The nanobody studied here covers a largely helical surface of a HigA-family addiction module antidote protein from Chlamydiota, together with the loop at the start of the target's chain.

Target sequence: MMVRKRKPTHPGIILEEHYIKPLKITKSFLADSVGISRNTLYKILKKESRITAEVAIRLAKALRTTPELWLNLQQQYDVWEAEHNKEIHSENIRPIVPLAAISYR

Starting nanobody: QVQLQESGGGLVQPGGSLRLSCAASGSTISGNIVGWYRQAPGKQREPVAISLDNGSPHYAEPVKGRFTISRDNAQNKVYLQMNSLKPEDTAVYYCWLHLSDTGKSSWGQGTQVTVSS

In silico complex, binder last:
């Protein structure tokens, strides 16, 4: 039985609620520090733009995290969005790899 | 109402170990994001560790390799194993829970860790 996956938290929410706010830094200071425009940062925080690999590396250096934190958050969000977008039509794709070959854990 | 209760803090010598525990009630940690902050006297709160909703752990640079975040979804608890403790790890440690479905975050009241030679 498959457990239904809830909508993942966008990395912009984690960035704002658990880094920007607790560290008491301004959004302008963060944007300058990582070399992105304020508009780009605001879009990430509003869930209107994704965190790219380059931005993830810059955030990791500035905030002393890993790039993987941001990339994993973004990947989970992107996969969920794609799975719940009916225009992807993934339901029509049939497996070509046998089930025995994918059972490795 | 979500409530978080930390325990396991205390006084320990440099190089020692402690295991912090955080019991959650009012909501499940399963499928949600959990983590730990710390706040030393006179300093801002800083992130320590985060466990993503898929279980993937991530650590702040100063604690990587020494601290391990884990969870027990059946007991609804979050843990922070702290090894090779240093005086600069002295702080109040807070656990937190972020509910993916509501967007709400909750924090505990904290447990004191003191590393003193």
């Amino acid at each position: 039985m498959m457990v239904r996956k809830r909508k993942p938290t966008h990395p912009g929410i984690i960035l704002e609620e658990h880094y920007i706010k607790p560290l008491k830094i301004t959004k302008s200071f963060l944007a300058d520090s990582v070399g992105i425009s304020r508009n780009t940062l605001y879009k990430i925080l509003k869930k209107e733009s994704r965190i790219t690999a380059e931005v993830a590396i810059r955030l990791a250096k500035a905030l002393r995290t890993t790039p993987e934190l941001w990339l994993n958050l973004q990947q989970q969000y992107d996969v969920w969005e794609a799975e719940h977008n009916k225009e992807i039509h993934s339901e029509n794709i049939r497996p070509i790899v046998p089930l025995a070959a994918i059972s490795y854990r | 109402q979500v409530q978080l209760q930390e325990s396991g803090g205390g006084l320990v010598q440099p190089g020692g170990s402690l295991r912090l525990s955080c019991a959650a009630s009012g909501s499940t940690i399963s499928g949600n994001i959990v983590g730990w902050y710390r706040q030393a006297p006179g300093k801002q709160r800083e992130p320590v560790a985060i466990s993503l909703d898929n279980g993937s752990p991530h650590y702040a640079e100063p604690v990587k390799g020494r601290f391990t975040i884990s969870r027990d979804n059946a007991q609804n608890k979050v843990y922070l194993q702290m090894n090779s403790l240093k005086p600069e790890d002295t702080a109040v440690y807070y656990c937190w829970l972020h509910l993916s479905d509501t967007g709400k975050s909750s924090w505990g009241q904290g447990t004191q860790v003191t590393v003193s030679s």

All structures and binding effects described here are computed, and none has been measured. Residues are numbered sequentially along each chain, with no antibody numbering scheme. Each round makes mutations in the nanobody and compares the variant with the incumbent, the best design so far.

Round 1. Binder L52, in CDR2, rests against target L73, and binder D101, in CDR3, against target R6. What happens with L52F and D101H together?

Result: Predicted affinity decreases sharply, and the variant cannot be placed reliably on the target. Both mutations introduce rings that may fit poorly, but their effects cannot be separated.

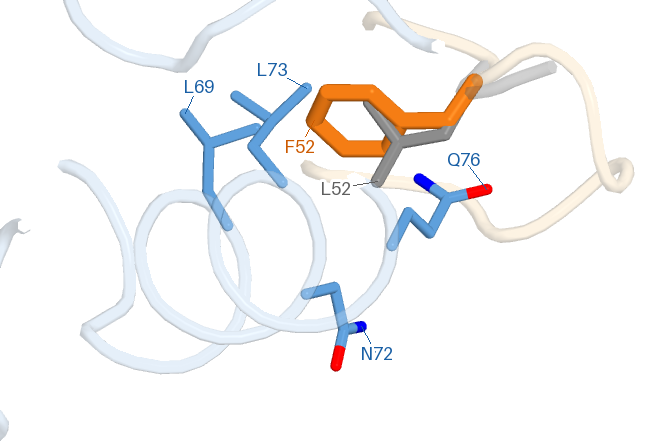
L52F, with the variant overlaid on the earlier design's pose, near target L69, N72, L73 and Q76 (old side chain gray, new one orange, target residues blue). The close-ups each come from a single predicted structure, whose polar contacts are dashed; only those that persist from model to model count as bonds in the text.

Round 2. In CDR3, binder W96 lies against target H18. How does W96D compare?

Result: It is far inferior by the score and has no dependable binding pose. Aspartate probably cannot replace the broad surface that tryptophan offers the histidine.

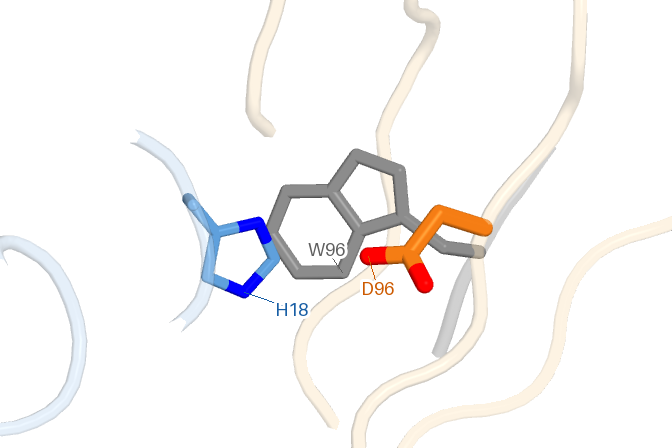
W96D beside target H18.

Round 3. Binder I50, in CDR2, contacts target L69, while binder D101 contacts target R6. What do I50L and D101E do?

Result: Again predicted affinity decreases greatly, with no trustworthy pose. Both mutations preserve chemical character, so shape and length may matter at one or both positions.

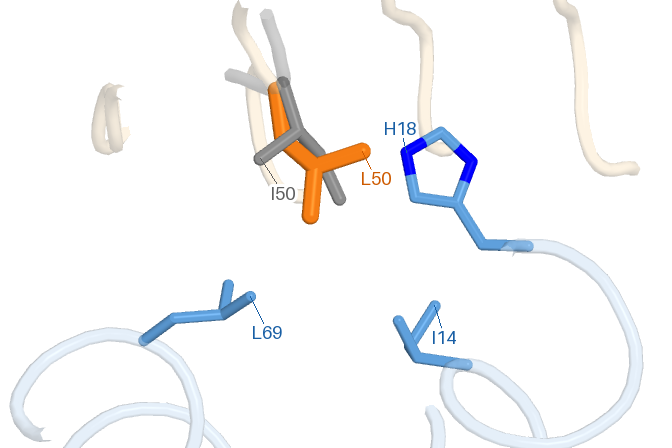
I50L among target I14, H18 and L69.

Round 4. Binder W96 meets target H18, and its CDR3 neighbour H98 meets target T9 and I14. What follows from W96T with H98W?

Result: The variant is much inferior by the score, and its placement is uncertain. Removing a large ring at 96 may leave a gap, and adding bulk at 98 may cause crowding.

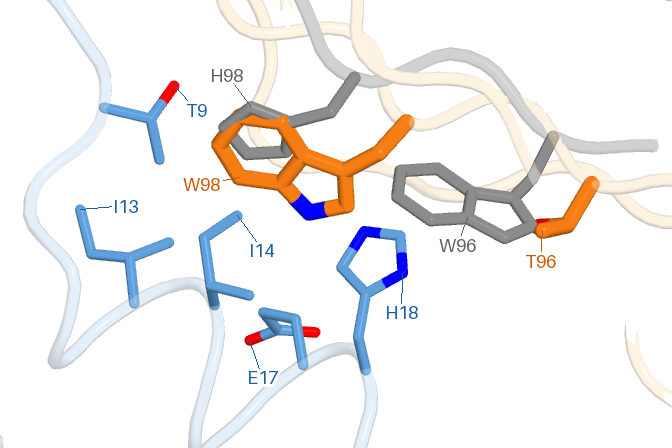
H98W and W96T with target T9, I13, I14, E17 and H18.

Round 5. In CDR2, binder D53 only grazes target P8, T9 and Q76, and binder S56 grazes target N72. What is the effect of D53E and S56T?

Result: Predicted affinity is essentially unchanged, so the incumbent stays. The longer E53 reaches target P8 and hydrogen-bonds to T9 and Q76, while T56 remains marginal. The added bonds may do little more than replace bonds to water.

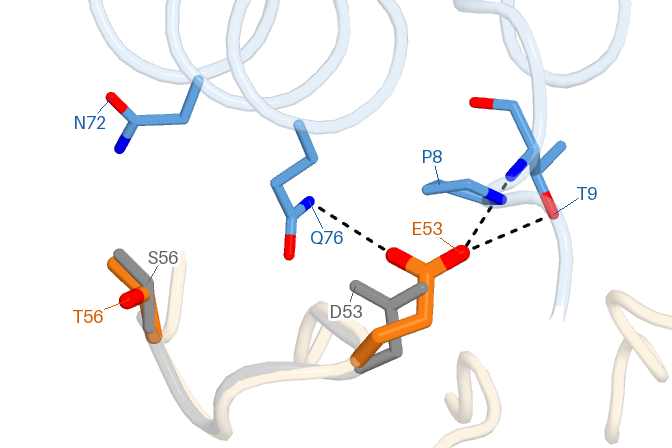
D53E and S56T near target P8, T9, N72 and Q76.

Round 6. Binder Y59, in CDR2, brushes target T65 and T66, and binder D101 still leans on target R6. How do Y59R and D101N fare?

Result: The variant is level with the incumbent by the score and is not kept. R59 finds no lasting partner, and N101 lies against target R6 as aspartate did. Asparagine's similar size and shape may be enough in this background.

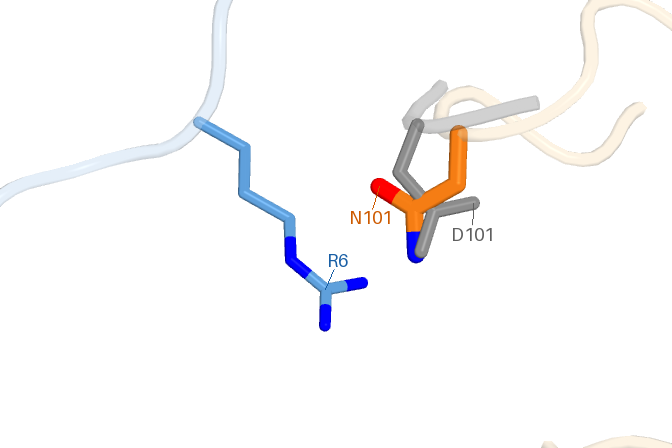
D101N beside target R6.

Round 7. Binder G103, in CDR3, has no consistent contact with the target. What does G103D change?

Result: Predicted affinity increases, and this variant becomes the incumbent. D103 settles against target I13 and forms a salt bridge with target K47. The likely gain comes from pairing opposite charges at a position where no contact had to be given up.

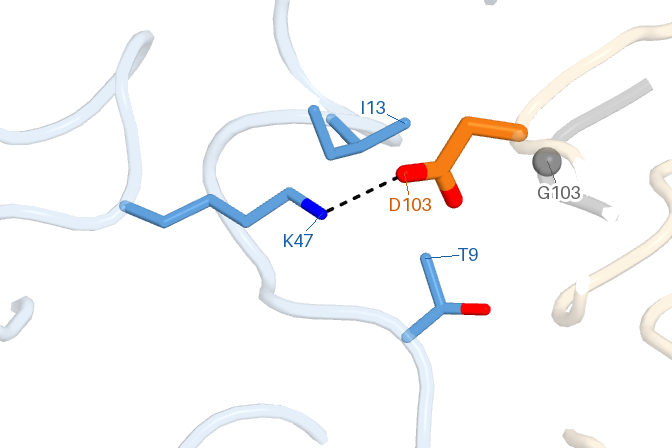
G103D with target T9, I13 and K47.

Round 8. In CDR1, binder S27 has no regular target partner, and binder G31 makes only light contact with target R6. What happens with S27D and G31D?

Result: The pair is superior by the score, and both mutations are carried forward alongside G103D. D27 forms a salt bridge with target R6, while D31 lies against target R4 and R6 and hydrogen-bonds to the K5 backbone. Binder S100 shifts its hydrogen bond from target T9 to the K7 backbone, and binder S30 and I33 give up contacts with target R6 and T9, respectively. Acidic side chains plausibly suit this run of arginines and lysines, though neither mutation can be credited alone.

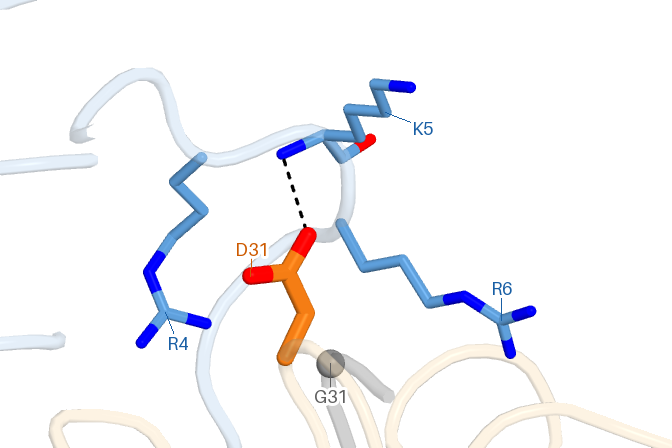
G31D against target R4, K5 and R6.

Round 9. Binder I50 still rests on target L69. How does I50L perform by itself?

Result: Predicted affinity decreases. L50 contacts target H18 instead of L69, and in the binder's framework Y37 engages H18 while W107 lets go of it. Leucine branches farther from the backbone than isoleucine, which seems to redirect the packing. This may also have contributed in round 3.

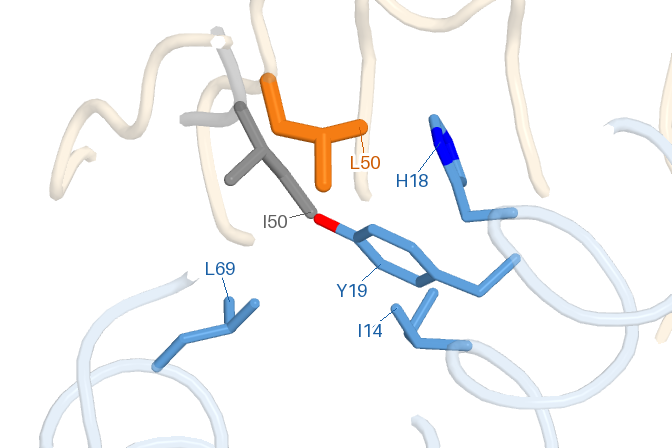
I50L with target I14, H18, Y19 and L69.

Round 10. Binder D101 now forms a salt bridge with target R6 as well as lying against it. What does D101W do?

Result: By the score, the variant is inferior. Tryptophan keeps contact with R6 but cannot pair with its charge. Binder D27 also loses its salt bridge to R6, and D31 loses contacts with target K5 and R6. The bulky ring probably disturbs how CDR1 and CDR3 share this arginine.

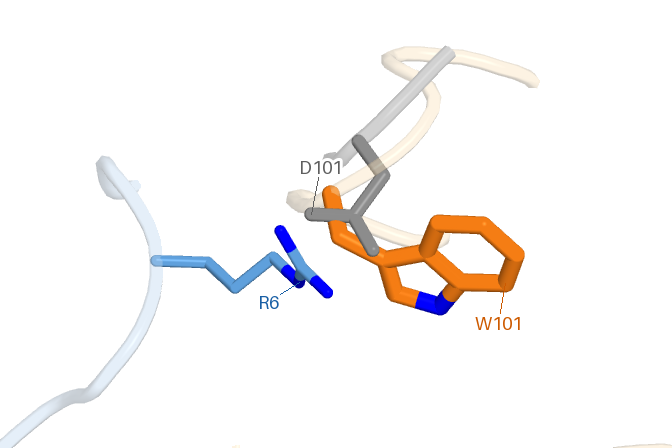
W101 in place of D101 beside target R6.

Round 11. Binder W96 continues to cover target H18. What is the effect of W96T alone?

Result: Predicted affinity decreases. Threonine hardly reaches H18, and although binder Y37 takes up contact there, W107 loses it. Binder I50 and L52 also part from target L69 and N72, respectively. Together with rounds 2 and 4, this suggests that the large ring supports the packing around it.

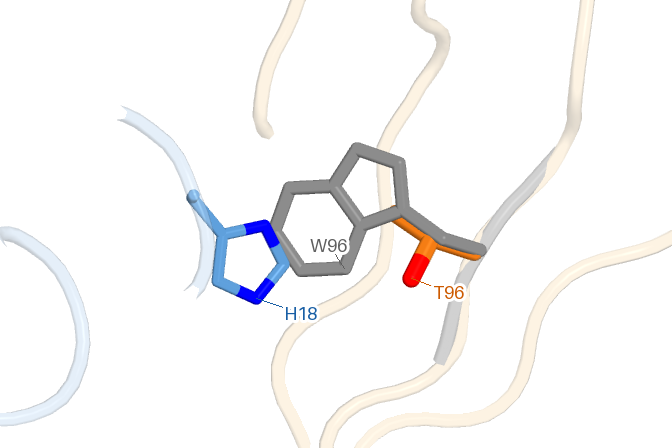
W96T beside target H18.

Round 12. Binder Y59 has no persistent target contact, whereas binder D103 touches target I13 and pairs with K47. How do Y59D and D103S compare?

Result: The incumbent holds, as the variant is inferior by the score. D59 merely skims target T66, and S103 skims I13 with no salt bridge. Given round 7, the lost charge pair is the likelier cause, although Y59D may contribute.

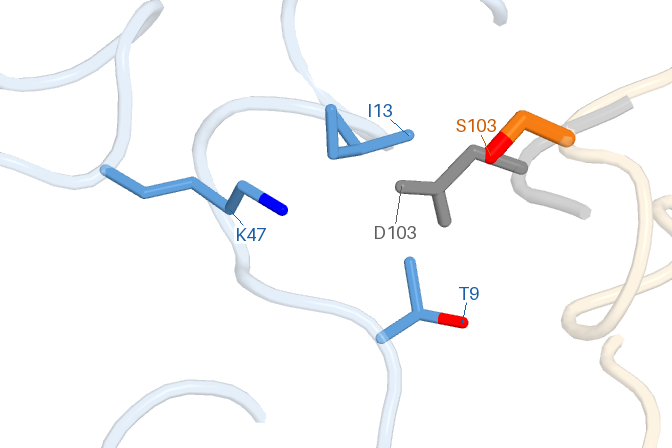
D103S near target T9, I13 and K47.

Round 13. Binder N32, in CDR1, now just brushes target R6, and binder H58, in CDR2, rests on target E68 and L69. What comes of N32G with H58F?

Result: Predicted affinity increases, and both mutations join the incumbent. F58 spreads across target E68, L69 and N72, while G32 makes no sustained contact. Binder D27 gains a salt bridge with target K5, D31 gains one with R6, and I33 returns to T9, although binder N54 and H98 stop packing against target Q76 and I14, respectively. The less polar ring may cover the helix better, and glycine may let CDR1 adjust, but their shares are unknown.

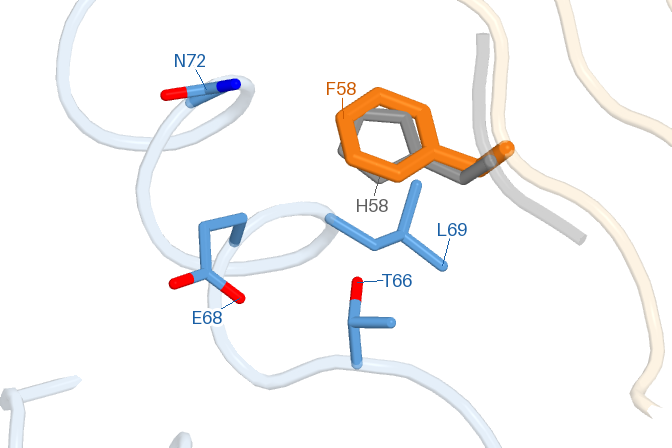
H58F with target T66, E68, L69 and N72.

Round 14. Binder F58 covers target E68, L69 and N72, and binder L99, in CDR3, lies along target R6. What happens with F58H and L99R?

Result: The variant is far inferior by the score. H58 no longer packs against target N72, and R99 puts a positive charge near target R6. Binder D27 and D31 lose bonds to target R4 and K5. Repulsion is the more likely main cause, since earlier incumbents carried H58, but neither mutation is tested alone.

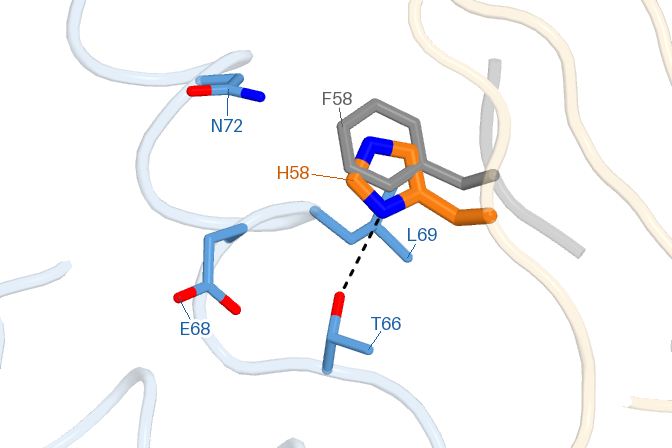
F58H with target T66, E68, L69 and N72.

Round 15. Binder I33, in CDR1, touches target T9, I14 and L73. What does I33V do?

Result: Predicted affinity decreases. Valine, one carbon smaller, retains only target I14, and the salt bridge from binder D103 to target K47 also disappears. Isoleucine's extra reach appears necessary to span the loop and both helices.

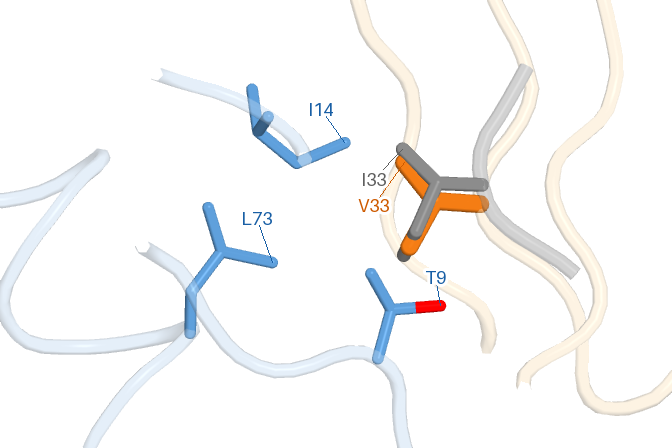
I33V among target T9, I14 and L73.

Round 16. Binder D101 still lies against target R6 and pairs with its charge. How does D101G fare?

Result: There is a large decrease in predicted affinity. Glycine only skims target K7. Binder S100 moves against R6, but D31 loses contacts there and D27 loses its salt bridge with target K5. A compact polar side chain at 101 probably helps hold this network together, which would also fit the tolerance of asparagine in round 6.

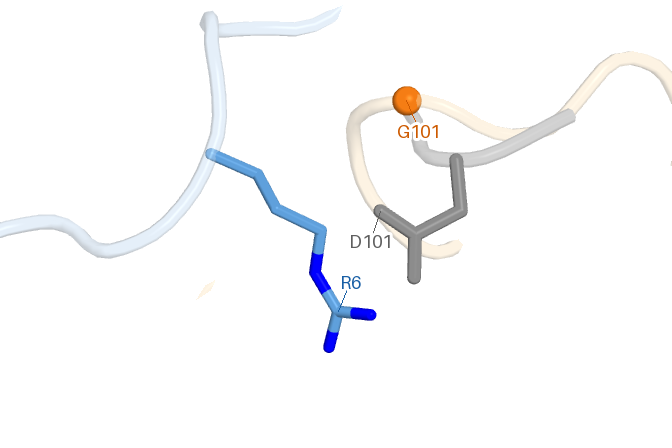
D101G beside target R6.

The best design overall is the incumbent from round 13, carrying S27D, G31D, N32G, H58F and G103D. It is far superior to the starting nanobody by the score, and its interface is modelled with confidence.

Final nanobody: QVQLQESGGGLVQPGGSLRLSCAASGDTISDGIVGWYRQAPGKQREPVAISLDNGSPFYAEPVKGRFTISRDNAQNKVYLQMNSLKPEDTAVYYCWLHLSDTDKSSWGQGTQVTVSS

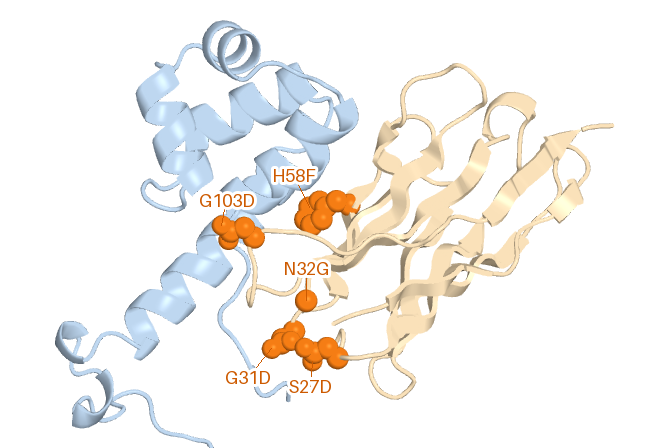
The whole final complex, with the target pale blue, the binder pale orange and the side chains that differ from the start as orange spheres.

For this target, the predictions favor acidic side chains facing the basic residues. Aspartates at binder positions 27, 31 and 101 surround the target's R4–R6 loop, and another at 103 pairs with target K47. Across the helices they favor closely fitting nonpolar side chains: binder I33 on target T9, I14 and L73, binder I50 on target Y19 and L69, and binder W96 on target I14 and H18. Binder F58, over target E68, L69 and N72, is favored in combination with G32. Binder L52, H98 and L99 are best retained, though their replacements were tested only in pairs.

The predictions argue against a positive charge near target R6, a bulky ring or glycine at binder position 101, smaller side chains at 33 or 96, and leucine at 50. Extra hydrogen bonds from binder position 53, made alongside S56T, bring no evident predicted gain.